# Shaping a minibinder against FAD-dependent thymidylate synthase

A phenylalanine on a loop was the landmark of this site on FAD-dependent thymidylate synthase. Near it lay a helical surface bearing a leucine and a tyrosine, along with an arginine and several lysines and histidines. The binder was a 65-residue miniprotein that met this surface with two helices joined by a loop. All structures and binding effects described here were computed, and none was checked by experiment.

Target sequence: MSESQIKVEYVDHMGSDLSVVNAARVSFGKKHEEFDEVKDAKLIKYLASHKHISPFGHCFASFHVKAPVFVARQLVKHKFLRWNEISRRYVDDEPEFYVPDEWRGRSPDKKQGSEGEVAYDYDKYLLHADQRPGYGIDRVCLEEYKDMLAAGICPEQARMVLPQSMMTEWYWSGSLDAFSDMCNLRCKPDTQLESQLVANQIDEKMSELFPISWKNLRKN

Starting binder: GKEELVERKLKELDRQAKQYQKNFVQSTKKNGYRGKEIEYAKKLAKEDADDFAEEYRKDILKILE

Predicted complex (target, then binder):
């Protein structure tokens, strides 16, 4: 399943819905000890809907994401989120590759990049004379990478033959409002599916961690 | 004594409530809202401030117990 290959693991967070309202009410010099489901929720709704963003910036979350390089290239562009990705410049550990469950056709709608399902024989390659099933281009690239390393080519150069389907990993950390901005864009149906798979997992976890704030920051 | 401390804390609470309301409305103005939205902001800020301050007023008065 594509979902099992693209994984988002929660690492840690700071703050809660209570933290948001306490930050918003800092002028009182005191804090609520317990969240009021009526009064505090009403305040959070107003803050989010009227762009009082600063209180949400006092909550923070960190995730460990595993996804293919072509997804990372899209997601790394999000502002105000910290990104720390693995590097293959000096290490030659065997990479993993993303293979989708289905191939998607081109969309006639300018707002979408894909629509429908297309049959494609991806596993058409043979690596050697045994009776094993065919292999995808990713396995051919992997064998070339190994051959280049065995020939003495450095990892920073040999990695050039690895495809965009190669899995990468990164720590992705930021404020409550920064993640909500990312999810408001990347959870949309017209966003590339593989990017949606990352954003949807973050969306689900953030809604558990900050249920009132997340609900009001998210655009549905 | 305790009475003087309580009186000082209640006066400070009232001042803080007014400052919160002022800051709230100013932030709404800076975000580009005008007219009826500012009037709503004033109403909401006062309601929130009154409710929140009342809770702390009760705590402050417990000092006299």
């Amino acid at each position: 399943m594509s979902e099992s290959q693209i994984k988002v693991e929660y690492v840690d967070h700071m703050g809660s819905d209570l933290s948001v309202v306490n930050a918003a009410r800092v002028s009182f010099g005191k804090k609520h000890e317990e969240f009021d489901e009526v009064k505090d929720a009403k305040l959070i709704k107003y803050l989010a809907s009227h762009k009082h963003i600063s209180p949400f910036g006092h909550c923070f979350a960190s995730f460990h994401v595993k996804a293919p390089v072509f997804v990372a290239r899209q997601l790394v562009k999000h502002k105000f989120l910290r990104w720390n990705e693995i590097s293959r410049r000096y290490v030659d550990d065997e990479p993993e590759f993303y293979v989708p469950d289905e191939w998607r056709g081109r969309s006639p709608d300018k707002k979408q990049g894909s629509e429908g399902e297309v049959a494609y024989d991806y596993d058409k390659y043979l690596l050697h004379a045994d009776q094993r099933p065919g292999y995808g281009i990713d396995r051919v690239c992997l064998e070339e990478y190994k051959d280049m390393l065995a020939a003495g080519i450095c990892p920073e150069q040999a990695r050039m033959v690895l495809p965009q389907s190669m899995m990468t990993e990164w720590y992705w950390s930021g404020s409550l409002d920064a993640f909500s901005d990312m999810c408001n864009l990347r959870c949309k149906p017209d966003t590339q599916l593989e990017s949606q798979l990352v954003a949807n997992q973050i969306d689900e976890k953030m809604s558990e961690l900050f249920p009132i704030s997340w609900k009001n920051l998210r655009k549905n | 004594g305790k009475e003087e401390l309580v009186e000082r804390k209640l006066k400070e609470l009232d001042r803080q409530a007014k400052q919160y309301q002022k800051n709230f409305v100013q932030s709404t103005k800076k975000n580009g809202y005008r007219g009826k939205e500012i009037e709503y902001a004033k109403k909401l800020a006062k309601e929130d401030a009154d409710d929140f301050a009342e809770e702390y007023r009760k705590d402050i008065l417990k000092i006299l117990e």

Each mutant was made from the incumbent, the best design up to that point, and compared with it. Mutations always refer to the binder.

## The F28 loop and the Y46 helix

A49L was predicted to diminish binding sharply. In the starting design, A49 on the second helix rested its methyl group against target F28. The mutant could not be placed reliably on the target, so its contacts were unknown, but leucine may have needed more room than the ring left. The starting design remained the incumbent.

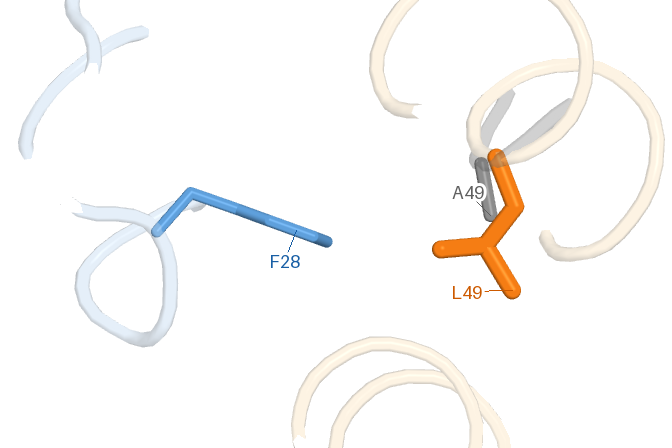
A49L beside target F28, with the old side chain in gray, the new one in orange and target residues in blue. Throughout, dashed lines are the polar contacts of just the one model drawn; the text counts only contacts that most of the models share.

F24T+D51W was strongly disfavored by the calculation. Binder F24 had lain against target L43, Y46 and H52, while D51 had touched target K39. No dependable complex emerged. A small, polar threonine probably could not cover the same surface as a phenyl ring, although the bulky tryptophan may have shared the blame. Neither mutation was kept.

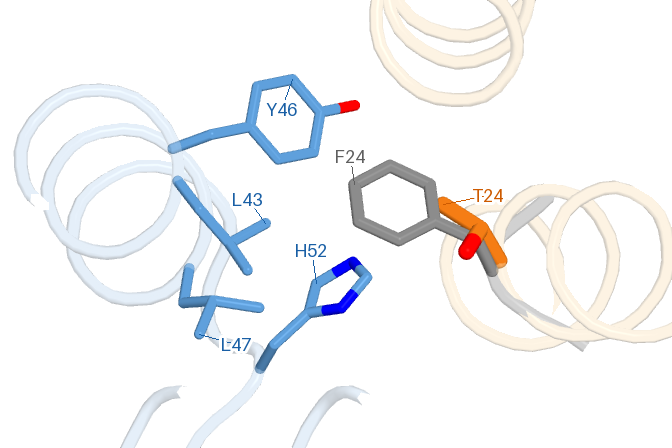
F24T with target L43, Y46, L47 and H52, the mutant overlaid on the earlier design's pose.

T28L+E37T was expected to hurt binding and was set aside. Binder T28 had formed hydrogen bonds with target Y46 and H52, whereas E37 had only grazed Y46. The mutant's position was uncertain. Since leucine has no hydroxyl to offer those partners, T28L was the likelier cause, but the pair did not separate the two effects.

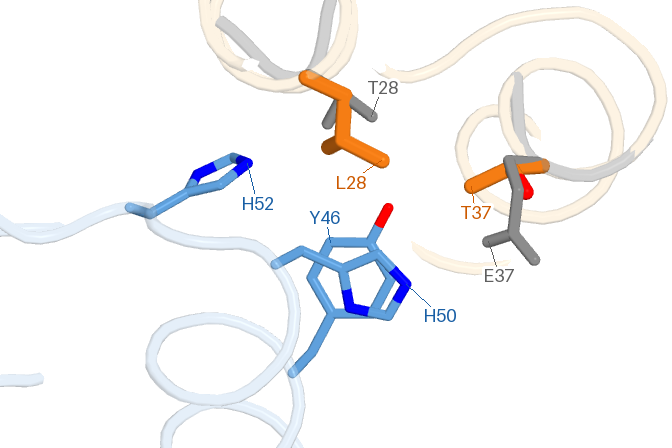
T28L+E37T with target Y46, H50 and H52, superimposed on the earlier design's pose.

The calculation disfavored A17L, leaving the incumbent in place. Like A49, binder A17 had contacted target F28, in this case from the first helix. No trustworthy pose was obtained, but the two alanine results together suggested that small side chains let the ring settle close to both helices.

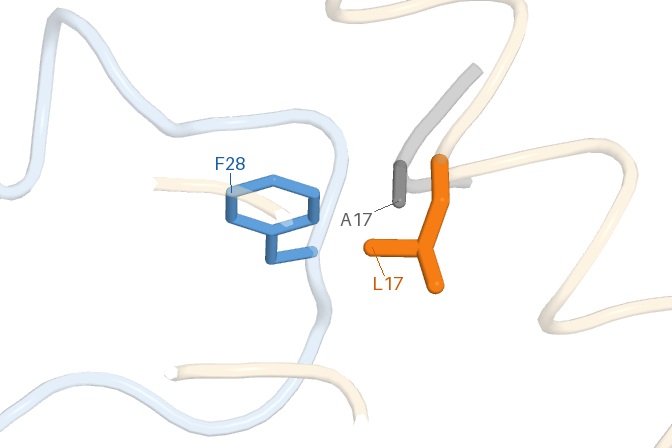
A17L next to target F28.

F52P+E55L was predicted to diminish binding greatly and was dropped. Binder F52 had pressed against target R25, F28 and H32, and E55 had made a hydrogen bond to H32. The modeling did not settle on a new arrangement. Proline lacks a backbone amide hydrogen and may have distorted the second helix, while leucine could not supply glutamate's hydrogen bond. Either could have contributed.

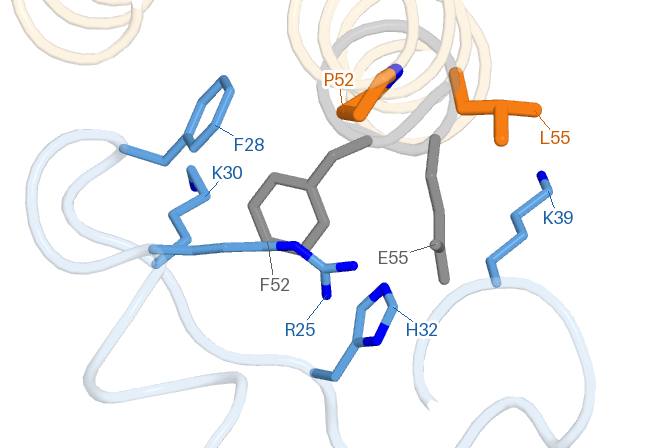
F52P+E55L with target R25, F28, K30, H32 and K39, laid onto the earlier design's pose.

## The histidines and charged side chains

Y33H was expected to hurt binding and was not retained. From the loop between the binder's helices, Y33 had leaned on target H50. Histidine's smaller, more polar ring may have covered that residue less well, though there was no reliable pose to confirm it.

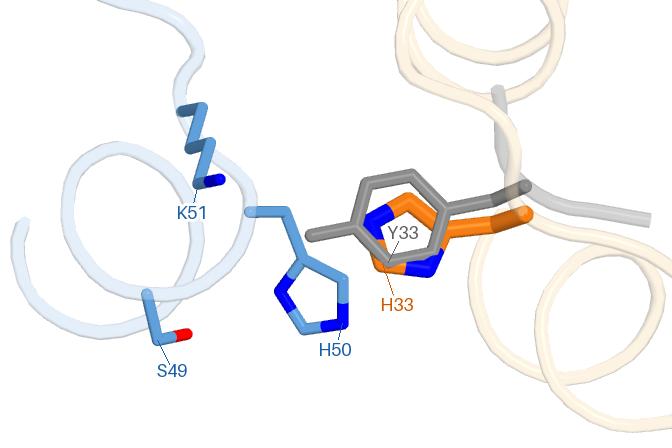
Y33H near target S49, H50 and K51.

D48L was heavily disfavored by the calculation. Binder D48, on the second helix, had formed a salt bridge with target R25. The mutant's binding geometry was unresolved, but leucine has roughly aspartate's branched shape without its charge, which pointed to the loss of the ion pair. The aspartate stayed.

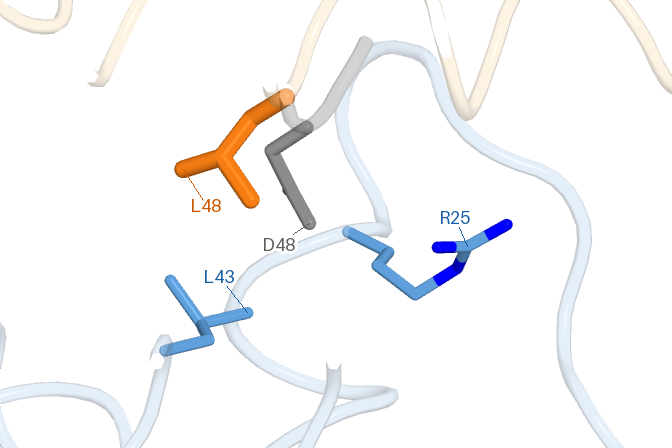
D48L with target R25 and L43.

Q16G+E47H was predicted to diminish binding and was discarded. Binder Q16 had both touched target F28 and hydrogen-bonded to its backbone, while E47 had made a salt bridge with target K42. The new contacts could not be established. Glycine removes the side chain and tends to loosen a helix, and histidine is mostly uncharged at neutral pH, so both mutations had plausible costs.

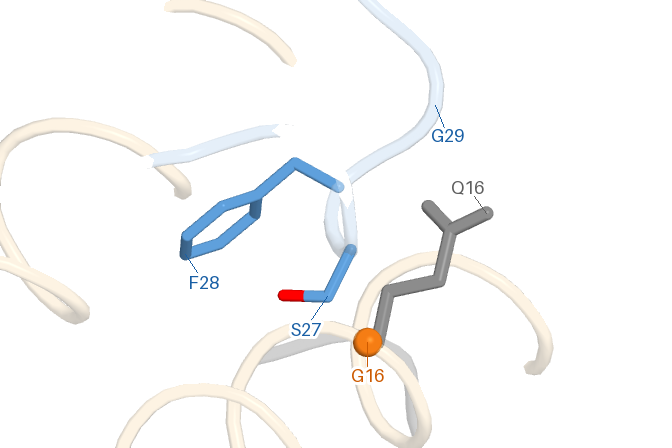
Q16G beside target S27, F28 and G29.

D48W was expected to hurt binding, so the incumbent again stood. This mutant also gave up the charge that had paired with target R25, and it too lacked a credible pose. Tryptophan fared less badly than the smaller leucine, so bulk alone seemed a poor explanation. What the two had in common was the missing carboxylate.

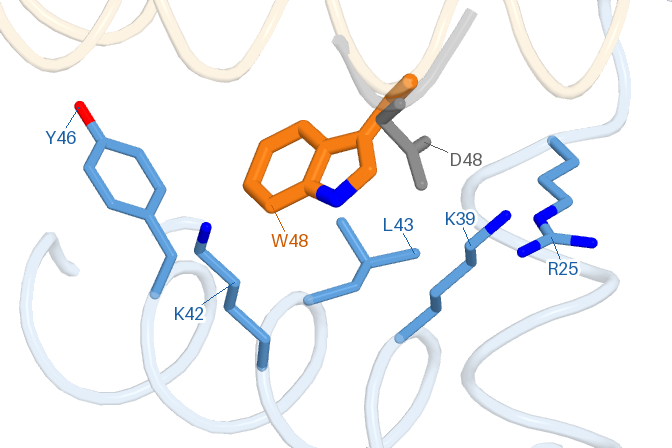
D48W among target R25, K39, K42, L43 and Y46.

## The helical face and the loop that follows it

The calculation strongly disfavored L44G+D51L, and neither mutation went forward. On the binder's second helix, L44 had sat against target K42 and Y46, and D51 against target K39. The mutant could not be positioned with any certainty. Glycine presumably left the helical face uncovered, while leucine at 51 removed a negative charge near a lysine. Their shares in the outcome were unknown.

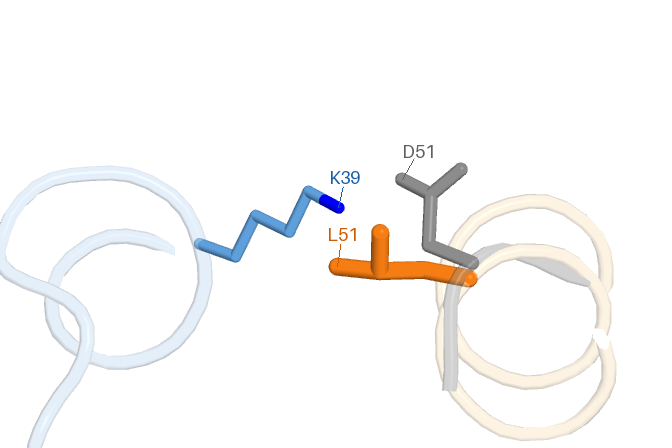
D51L beside target K39, with the mutant overlaid on the earlier design's pose.

N31D was predicted to diminish binding severely and was rejected. Near the end of the first helix, binder N31 had hydrogen-bonded to the backbone of target H50 and K51 and had also rested against K51. Asparagine's amide can donate hydrogen bonds, whereas aspartate's carboxylate can only accept them. With no reliable complex to inspect, the loss of a donor facing the backbone was a reasonable inference.

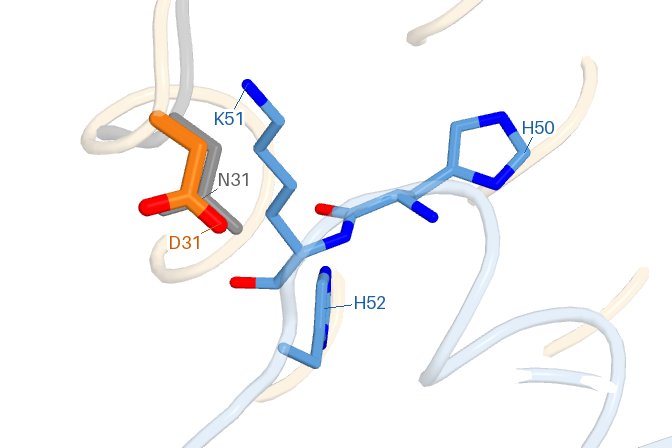
N31D with target H50, K51 and H52.

L44F was predicted to boost binding greatly, and this mutant became the incumbent. Leucine had contacted target K42 and Y46, and phenylalanine kept both while also reaching target L43. The broad ring probably filled more of the nonpolar surface formed by the leucine, the tyrosine and the lysine's hydrocarbon stem. The gain came even though binder F24 lost its contact with L43 and binder T28 lost its hydrogen bond to Y46.

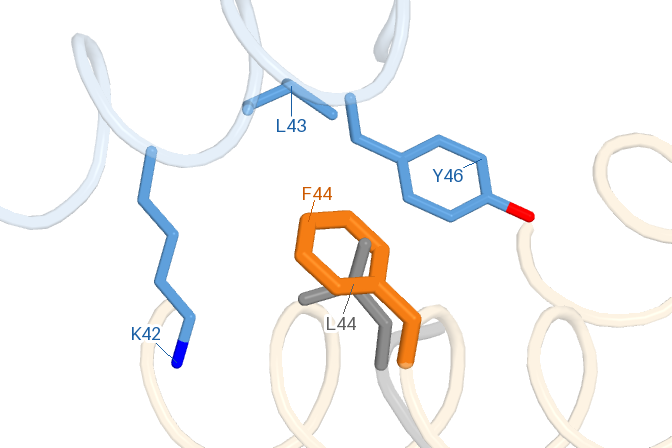
L44F with target K42, L43 and Y46.

## The loops around H52 and F28

A17M+Y33H was expected to hurt binding badly relative to the L44F incumbent and was not kept. Binder M17 still touched target F28, while H33 exchanged tyrosine's packing on target H50 for a hydrogen bond to its backbone. Binder N31 lost its own bond to that backbone. Binder E55 lost a salt bridge with target K39, though it also escaped a close approach to the like-charged target D36. The result agreed with the single mutants at 17 and 33, without showing which mutation mattered more.

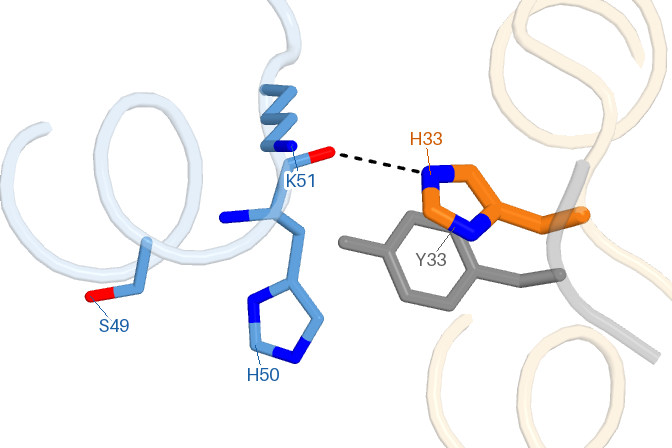
Y33H alongside target S49, H50 and K51.

N31F was disfavored by the calculation, and the L44F design stood. The ring lay against target K51 and H52, but asparagine's backbone hydrogen bonds were gone. So were the hydrogen bonds from binder S27 to target H52 and from binder E37 to target H50. Taken with N31D, this suggested that neither charge nor nonpolar contact could substitute for the amide.

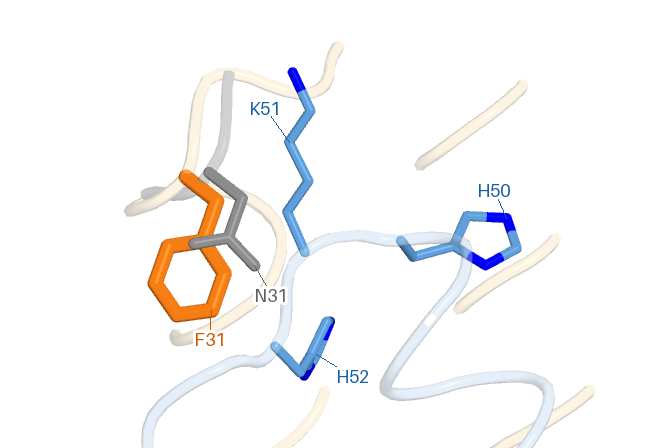
N31F with target H50, K51 and H52.

S27Q+F52I was expected to help binding, and both mutations joined L44F in the new incumbent. Binder Q27 lay against target H52, where serine had made a hydrogen bond. Binder I52 kept phenylalanine's contacts with target R25, F28 and H32 but gave up those with K30 and K31. Elsewhere, binder Q16 gained contact with target S27 and a hydrogen bond to the backbone of target G29, and binder F24 regained target L43. Hydrogen bonds were lost from binder N23 to target S27 and from binder Y56 to the backbone of target K31. The helices may have settled into a better fit, but this mixed exchange gave no clear explanation, and neither mutation could be credited alone.

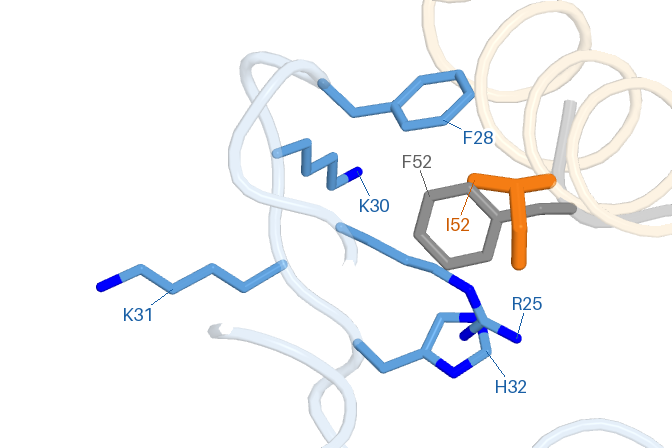
F52I with target R25, F28, K30, K31 and H32.

## The interface as a whole

The best design overall carried S27Q+L44F+F52I. The calculation favored it strongly over the start and modeled its interface with confidence.

Final binder: GKEELVERKLKELDRQAKQYQKNFVQQTKKNGYRGKEIEYAKKFAKEDADDIAEEYRKDILKILE

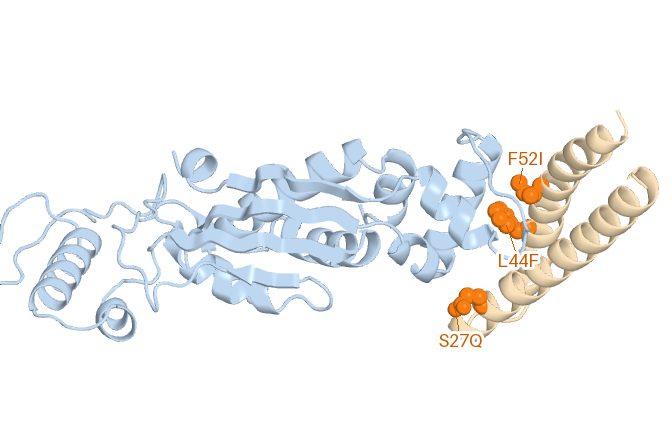
The final complex, with the target in pale blue, the binder in pale orange and the side chains changed by S27Q+L44F+F52I as orange spheres.

The predictions favored a binder that covered two nonpolar patches. On the target helix bearing L43 and Y46, they preferred aromatic rings, most clearly at binder position 44 and probably also at 24. Around target F28, they preferred small alanines at binder positions 17 and 49, with L13, Q16, Y20, I52 and Y56 completing the enclosure. Isoleucine at 52 was favored in combination with glutamine at 27, the only setting in which it was tried.

Around those patches, the predictions favored matched partners: a carboxylate at binder position 48 for target R25, an amide at 31 for the backbone of target H50 and K51, and tyrosine at 33 against H50. Paired mutations gave weaker support for a hydroxyl at 28 and an acid at 47. The changes to avoid, by the same predictions, were extra bulk at 17 or 49, removal of the charge at 48 or the amide at 31, histidine at 33, and probably glycine or proline within the contacting helices.